Researcher: The target is a globin from Gammaproteobacteria: MNTPPDLDTPQNIDSFVASFYEKLLKDEVMAPVFLQDANIDVSAHLPTISLYWQKMLWGDRQYDTNMMKKHRVINVRSRFKTIHYQRWIGYFEQTAGESFAGEYTEKALRIANSVIHNMQSRMMDAGVANVS

The starting binder is a nanobody: QVQLVESGGGLVQAGGSLRLSCAASGSISGRNNTGWYRQAPGKQRELVATINSGGFPFYADSVKGRFTISRDNAKNTVYLQMNSLKPEDTAVYYCRHREYSRDDSDRYWGQGTQVTVSS

The two are predicted to dock like this:
Amino acid sequence: MNTPPDLDTPQNIDSFVASFYEKLLKDEVMAPVFLQDANIDVSAHLPTISLYWQKMLWGDRQYDTNMMKKHRVINVRSRFKTIHYQRWIGYFEQTAGESFAGEYTEKALRIANSVIHNMQSRMMDAGVANVS
Amino acid sequence: QVQLVESGGGLVQAGGSLRLSCAASGSISGRNNTGWYRQAPGKQRELVATINSGGFPFYADSVKGRFTISRDNAKNTVYLQMNSLKPEDTAVYYCRHREYSRDDSDRYWGQGTQVTVSS
């Protein structure tokens, strides 16, 4: 029985990131959020996103703190609403479950879920305050 | 720890329907993902459908429009409604549950339930 690859090589992370963003950009709800700036080319950013995951999965946390903040803020703070966060993490989970397995794949899922959970909590609090 | 109890499999004619259930018990957090994988003899295990704790579902292309996944958080149970079944849906279906708490050991599989679709 063939074992799916893990996120333990740069090539495998590149594959994951490419497949994940392909799903996001084909989704009619998600695509407009990523393409609202006509000068932004998501495919040009994929190598940087892959490097982020390499460092998050294999690197020293102290070394990656500033890069993690920059990427997280850029990728998630813009125009995401609850439905976007739910779809984002859903496609992340789907990409992992379809083609990957192993300890680094599970670590990536945990990190992604933690980040999305924290961002949804802040957005929900801001949404309540804005309505009142 | 989490225990999973799968049910609802069986034999059905093509075009028929079945509903699978996966009941989870134990230390269940509010951050999780549950889904089904299936494996036919001699084939790789493949993802069928998942649903996260927020209720957002995902489906493999081969089952989209025919299968519906849902969850009942009060019962910690996830359901897979399988309609318009085809012989190629014949497989052992495994429930998989992921806990996204800080404990990486919370990766759980059910024992599997057989679904057989006769032509």

How does it sit?

Modeller: Structures and outcomes here all come from computation, not from experiment. Numbering is sequential along each chain. The nanobody lies across a helical face. In CDR1, R31 rests on target H117 and N33 hydrogen-bonds to target E93. Framework Y37 and L47 cover target Q94, G97 and E98. In CDR2, F56 meets target Q86, while F58 lies over target R87, G90, Y91 and Q94. In CDR3, R96 and R98 form salt bridges to target E106, which R107 also touches. Y100 hydrogen-bonds to target E93 and leans on target L109, R110 and N113.

Researcher: What does F58Y/D104Y do?

Modeller: It is predicted to be damaging. The pose shifts, and Y58 hydrogen-bonds to target E98 but leaves target R87, G90 and Y91. Framework contacts with target Q94 and G97 go too. Position 104 only grazes target R110 either way, so the added hydroxyl at 58 is the likelier cause.

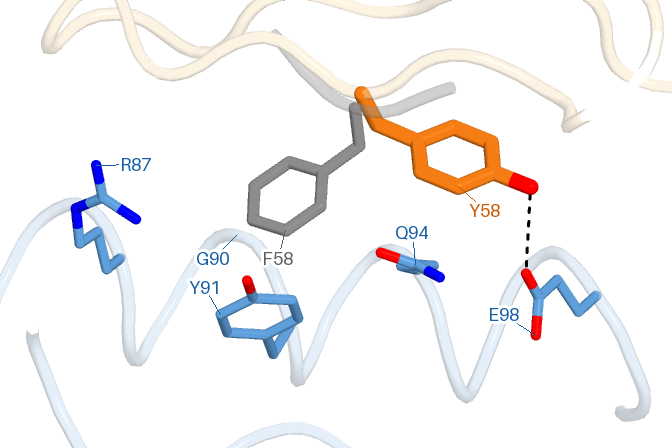
F58Y near target R87, G90, Y91, Q94 and E98, with the old side chain gray, the new one orange and target residues blue. Each close-up shows one of several predicted models, with close polar atoms joined by dashes; some don't hold up in repeat predictions, and the text doesn't count them.

Researcher: And F58Y/D104S?

Modeller: The modelled interaction gets weaker. Y58 hydrogen-bonds to target Q94 and E98 in a shifted pose, while S104 just brushes target R110. Glycine leaves a shallow spot on a helix where a flat ring can lie, and the polar bonds seem not to repay leaving target G90.

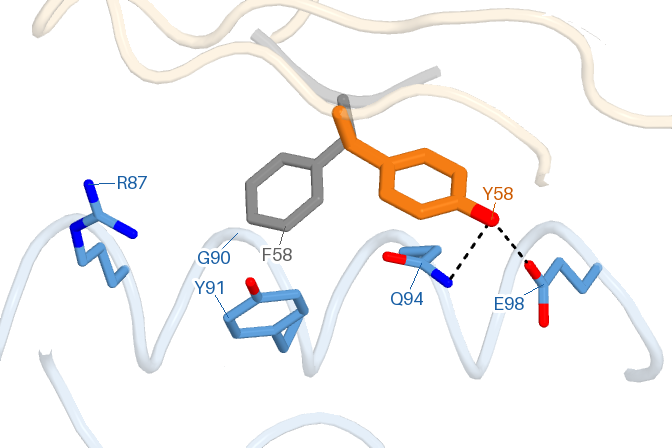
F58Y with target R87, G90, Y91, Q94 and E98.

Researcher: How does F56Q/F58L fare?

Modeller: It is predicted to be severely deleterious, with no reliable placement of the binder. Both CDR2 rings are gone, and a polar glutamine and a smaller, branched leucine probably cannot cover the stretch from target Q86 to Q94 as well. Their separate effects are unknown.

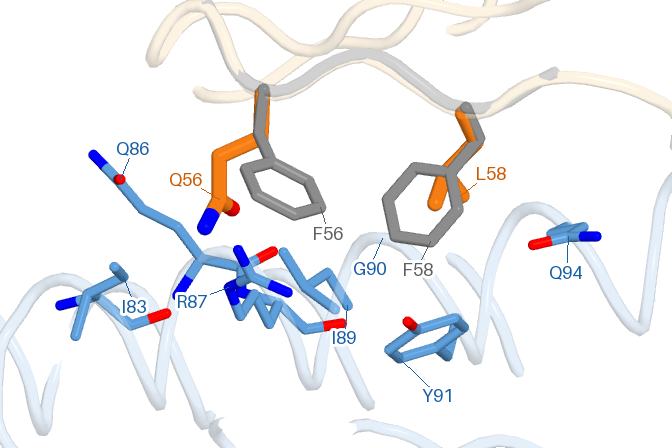
F56Q/F58L laid onto the earlier design's pose, near target Q86, R87, G90, Y91 and Q94.

Researcher: What about Y100H/R107H?

Modeller: The modelled interaction gets much weaker, and the pose is uncertain. Histidine is shorter than tyrosine and may fail to reach target E93 while covering target L109, R110 and N113. At 107, a mostly uncharged ring replaces a positive side chain beside target E106.

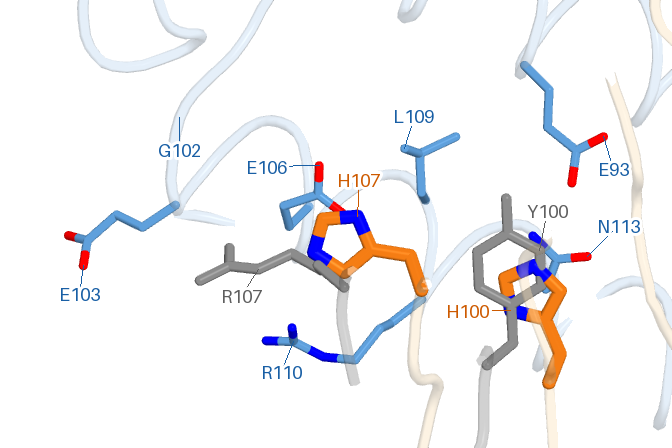
Y100H/R107H near target E93, E106, L109, R110 and N113.

Researcher: And the candidate with R31E/F58Y?

Modeller: That is predicted to be damaging. E31 only skims target N113 and H117, where arginine rested on the histidine. Y58 again trades the patch around target G90 for a hydrogen bond to target E98. The pose shifts, and binder Y100 loses its bond to target E93.

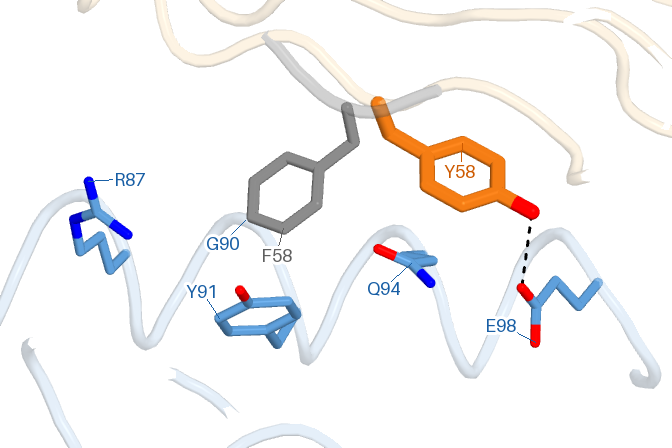
F58Y beside target R87, G90, Y91, Q94 and E98.

Researcher: What happens with G30S/D104Y?

Modeller: The pair is predicted to be beneficial and becomes the working design. Neither mutation's contacts explain why: position 30 has no lasting hold on the target, and Y104 grazes target R110 as aspartate did. Binder S105 gains a hydrogen bond to target E106, while binder R98 leaves target L109, so the effect may come through loop shape. D104Y's presence here adds to the suspicion that F58Y hurt the first candidate.

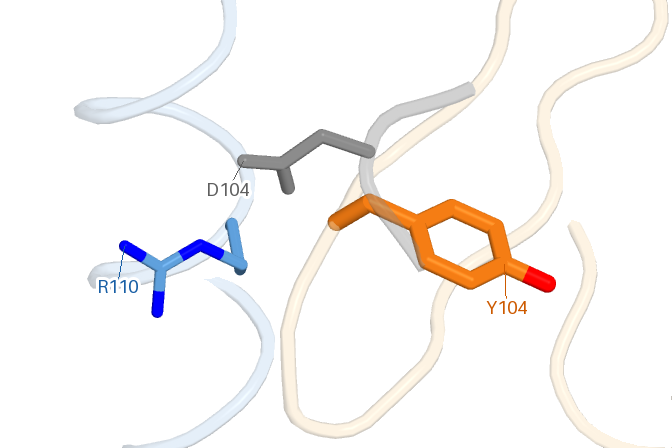
D104Y and target R110.

Researcher: On that background, what does R31L/Y100W do?

Modeller: A much weaker interaction is predicted, without a dependable pose. In the working design, R31 hydrogen-bonds to target N113 besides touching target H117, and leucine's side chain cannot make that bond. Tryptophan stays aromatic but is bulkier and lacks the hydroxyl suited to target E93. Either change could be responsible.

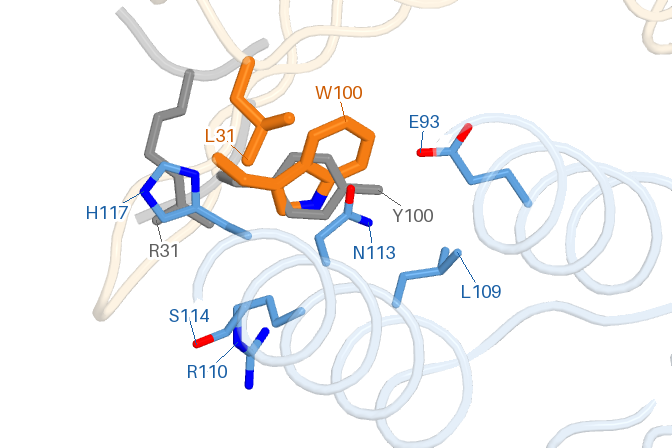
R31L/Y100W near target E93, L109, R110, N113 and H117.

Researcher: And D103G/Y104F?

Modeller: These are predicted to be neutral, so the working design stays unchanged. Both positions lie at the fringe of target R110 before and after. Apparently the acid at 103 and the hydroxyl at 104 can be spared together.

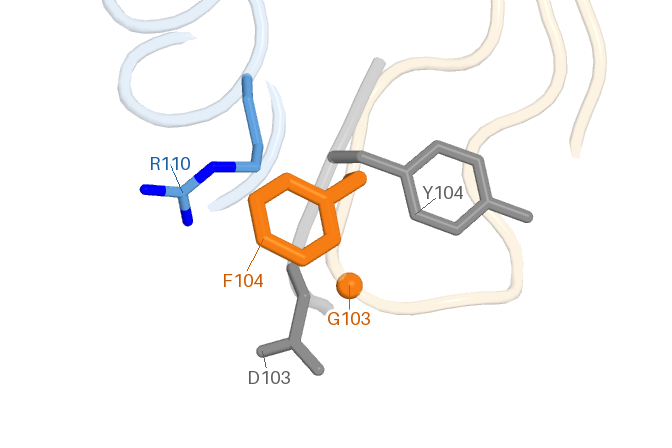
D103G/Y104F and target R110.

Researcher: How about N33G/F56R?

Modeller: It is predicted to be highly damaging, and the binder finds no trustworthy position. Glycine removes the side chain that hydrogen-bonds to target E93 and may loosen CDR1. Arginine replaces the ring on target Q86 with a positive charge near target R87, which could repel it.

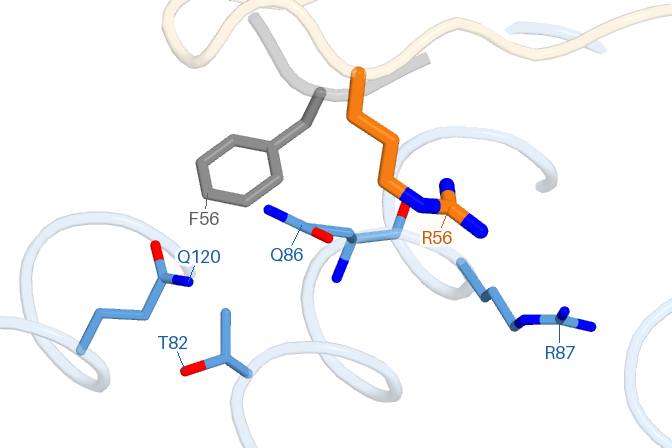
F56R near target T82, Q86, R87 and Q120.

Researcher: What comes of R31G/F58Q?

Modeller: The modelled interaction weakens sharply, leaving the pose unresolved. Glycine has no side chain to reach target N113 or H117, and glutamine offers no flat, nonpolar face to target G90, Y91 and Q94. Two separate footholds are probably lost at once.

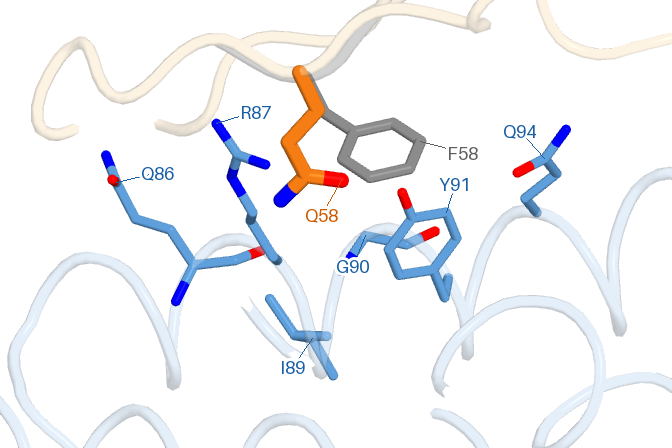
F58Q laid onto the earlier design's pose, near target R87, G90, Y91 and Q94.

Researcher: And R102D/R107S?

Modeller: This is predicted to be advantageous, and it is carried forward with G30S/D104Y. D102 loses arginine's faint contact with target R110. S107 gives up the salt bridge R107 had formed with target E106, and binder S105 loses its bond there too. In exchange, binder R96 bridges to target E106, R98 returns to target L109, and N52 hydrogen-bonds to target Q86. Less crowding of positive charge in CDR3 may let the remaining arginines settle, though neither mutation can be credited alone.

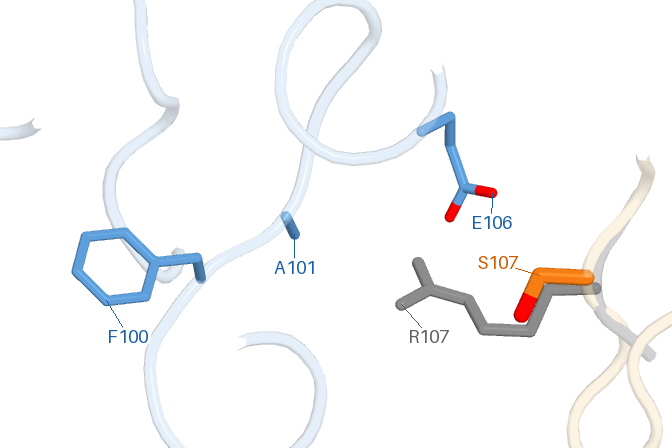
R107S near target F100, A101 and E106.

Researcher: What does F58Y/Y104T do to this working design?

Modeller: It is predicted to be strongly deleterious. Y58 again leaves target R87, G90 and Y91 and hydrogen-bonds to target E98. As the pose shifts, framework Y37 and R45 lose their hydrogen bonds to the target backbone at E93 and G97. T104 still only brushes target R110, but an indirect effect is possible.

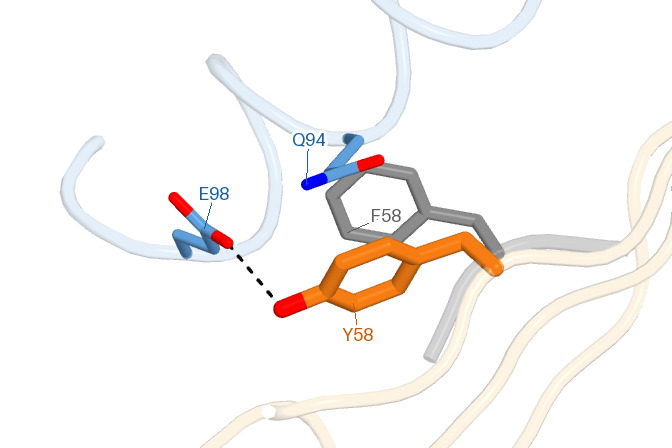
F58Y with target Q94 and E98, the old binder laid onto the new pose.

Researcher: And R31I/F58Y?

Modeller: The modelled interaction gets far weaker. I31 touches both target N113 and H117, so that site remains occupied. Y58, however, rests only on target Q94 and E98, without a hydrogen bond, and in the shifted pose binder Y37 loses target E93, G97 and E98. With varied partner mutations, tyrosine at 58 consistently accompanies displacement from target G90.

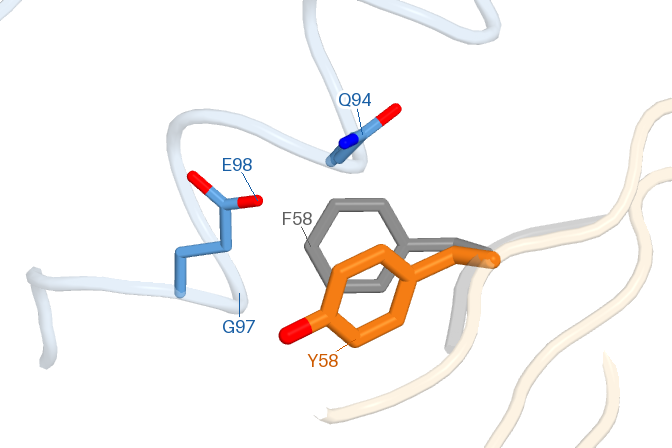
F58Y with target Q94, G97 and E98, the old binder laid onto the new pose.

Researcher: What about R31N/Y100V?

Modeller: The prediction is heavy damage. N31 no longer holds target H117. V100 still touches target N113, but its side chain cannot hydrogen-bond to target E93, and binder N52 loses its bond to target Q86. Both replacements are shorter, suggesting that reach matters at this end of the interface.

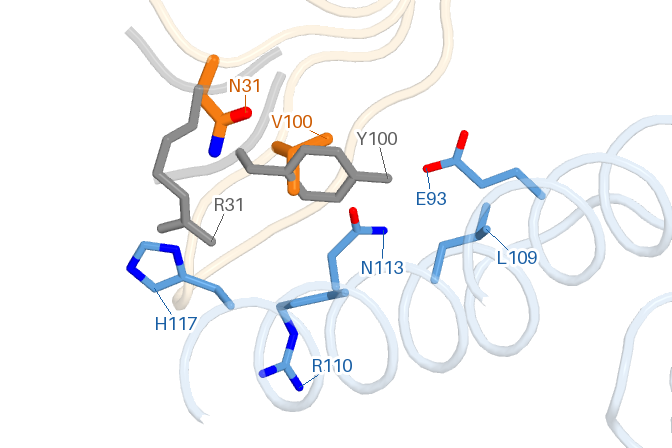
R31N/Y100V near target E93, L109, R110, N113 and H117.

Researcher: How does R98Q/Y100R do?

Modeller: It is predicted to be very deleterious, with no credible pose. Glutamine lacks the charge for R98's salt bridge to target E106 and has less chain to lay on target L109. Arginine at 100 could in principle pair with target E93, but it sacrifices the ring and brings positive charge near target R110.

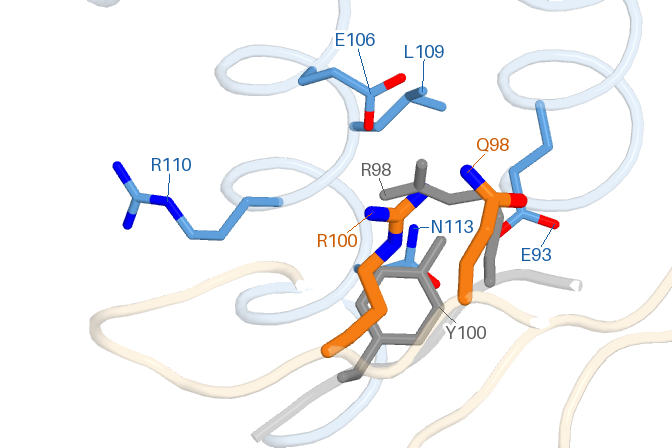
R98Q/Y100R near target E93, E106, L109 and R110.

Researcher: And R96L/R98K?

Modeller: The modelled interaction becomes much weaker. L96 loses the salt bridge to target E106, while K98 keeps its own but leaves target L109. The pose shifts, bringing binder Q44 against target N2 and breaking the bonds of Y37 and R45 to the target backbone. One lysine seems a poor substitute for two arginines, whose broad tips can both bond and pack.

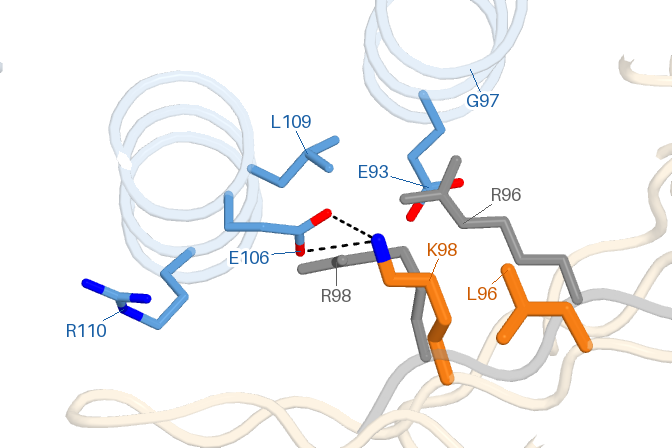
R96L/R98K near target E93, G97, E106, L109 and R110.

Researcher: What does Y104T/S105A do?

Modeller: It is predicted to be severely damaging. The local contacts do not explain this, since T104 still skims target R110 and A105 rests on it as serine did. Yet the pose shifts, and binder Y37 and R45 again lose their bonds to the target backbone. A beta-branched threonine or the missing serine hydroxyl may reshape CDR3.

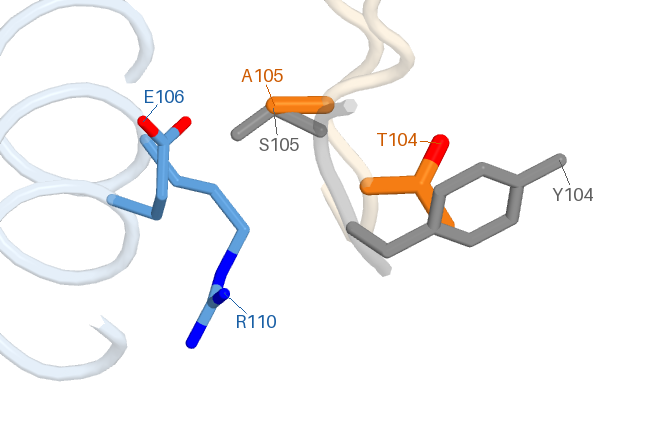
Y104T/S105A near target E106 and R110.

Researcher: Which design is best overall?

Modeller: The one carrying G30S/R102D/D104Y/R107S, with a confidently modelled interface and predicted binding far better than the start's. Its sequence is: QVQLVESGGGLVQAGGSLRLSCAASGSISSRNNTGWYRQAPGKQRELVATINSGGFPFYADSVKGRFTISRDNAKNTVYLQMNSLKPEDTAVYYCRHREYSDDYSDSYWGQGTQVTVSS

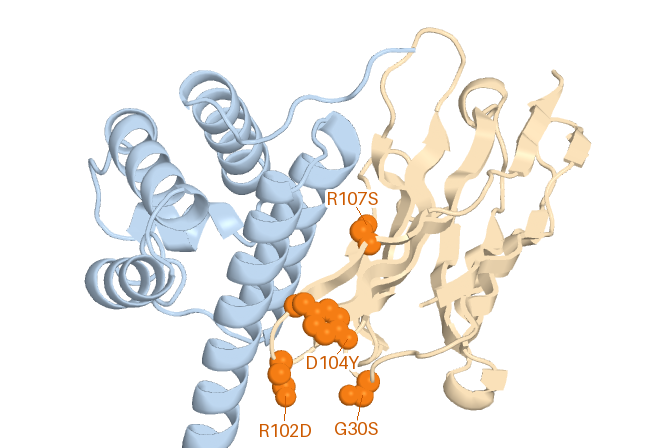
The whole final complex, with the target pale blue, the binder pale orange and side chains that differ from the start as orange spheres.

Researcher: So what does this target want from a binder?

Modeller: The predictions favor phenylalanine at binder position 58, lying over target G90 among R87, Y91 and Q94, with F56 on target T82 and Q86. They favor binder R96 and R98 paired with target E106, and Y100 and N33 hydrogen-bonded to target E93. Binder R31 reaches target H117, while framework Y37, R45 and L47 hold the stretch from target E93 to E98, partly through its backbone. The gains come from the margins, with less positive charge in CDR3 and tyrosine at 104, where phenylalanine also appears tolerated.

The predictions argue against tyrosine or nonaromatic residues at 58, against replacing Y100, and against removing the arginines at 96 and 98. Threonine at 104 is suspect too. Because the mutations come in pairs, these preferences are inferences, and the best supported is that a new hydrogen bond from position 58 does not make up for moving its ring off the helix.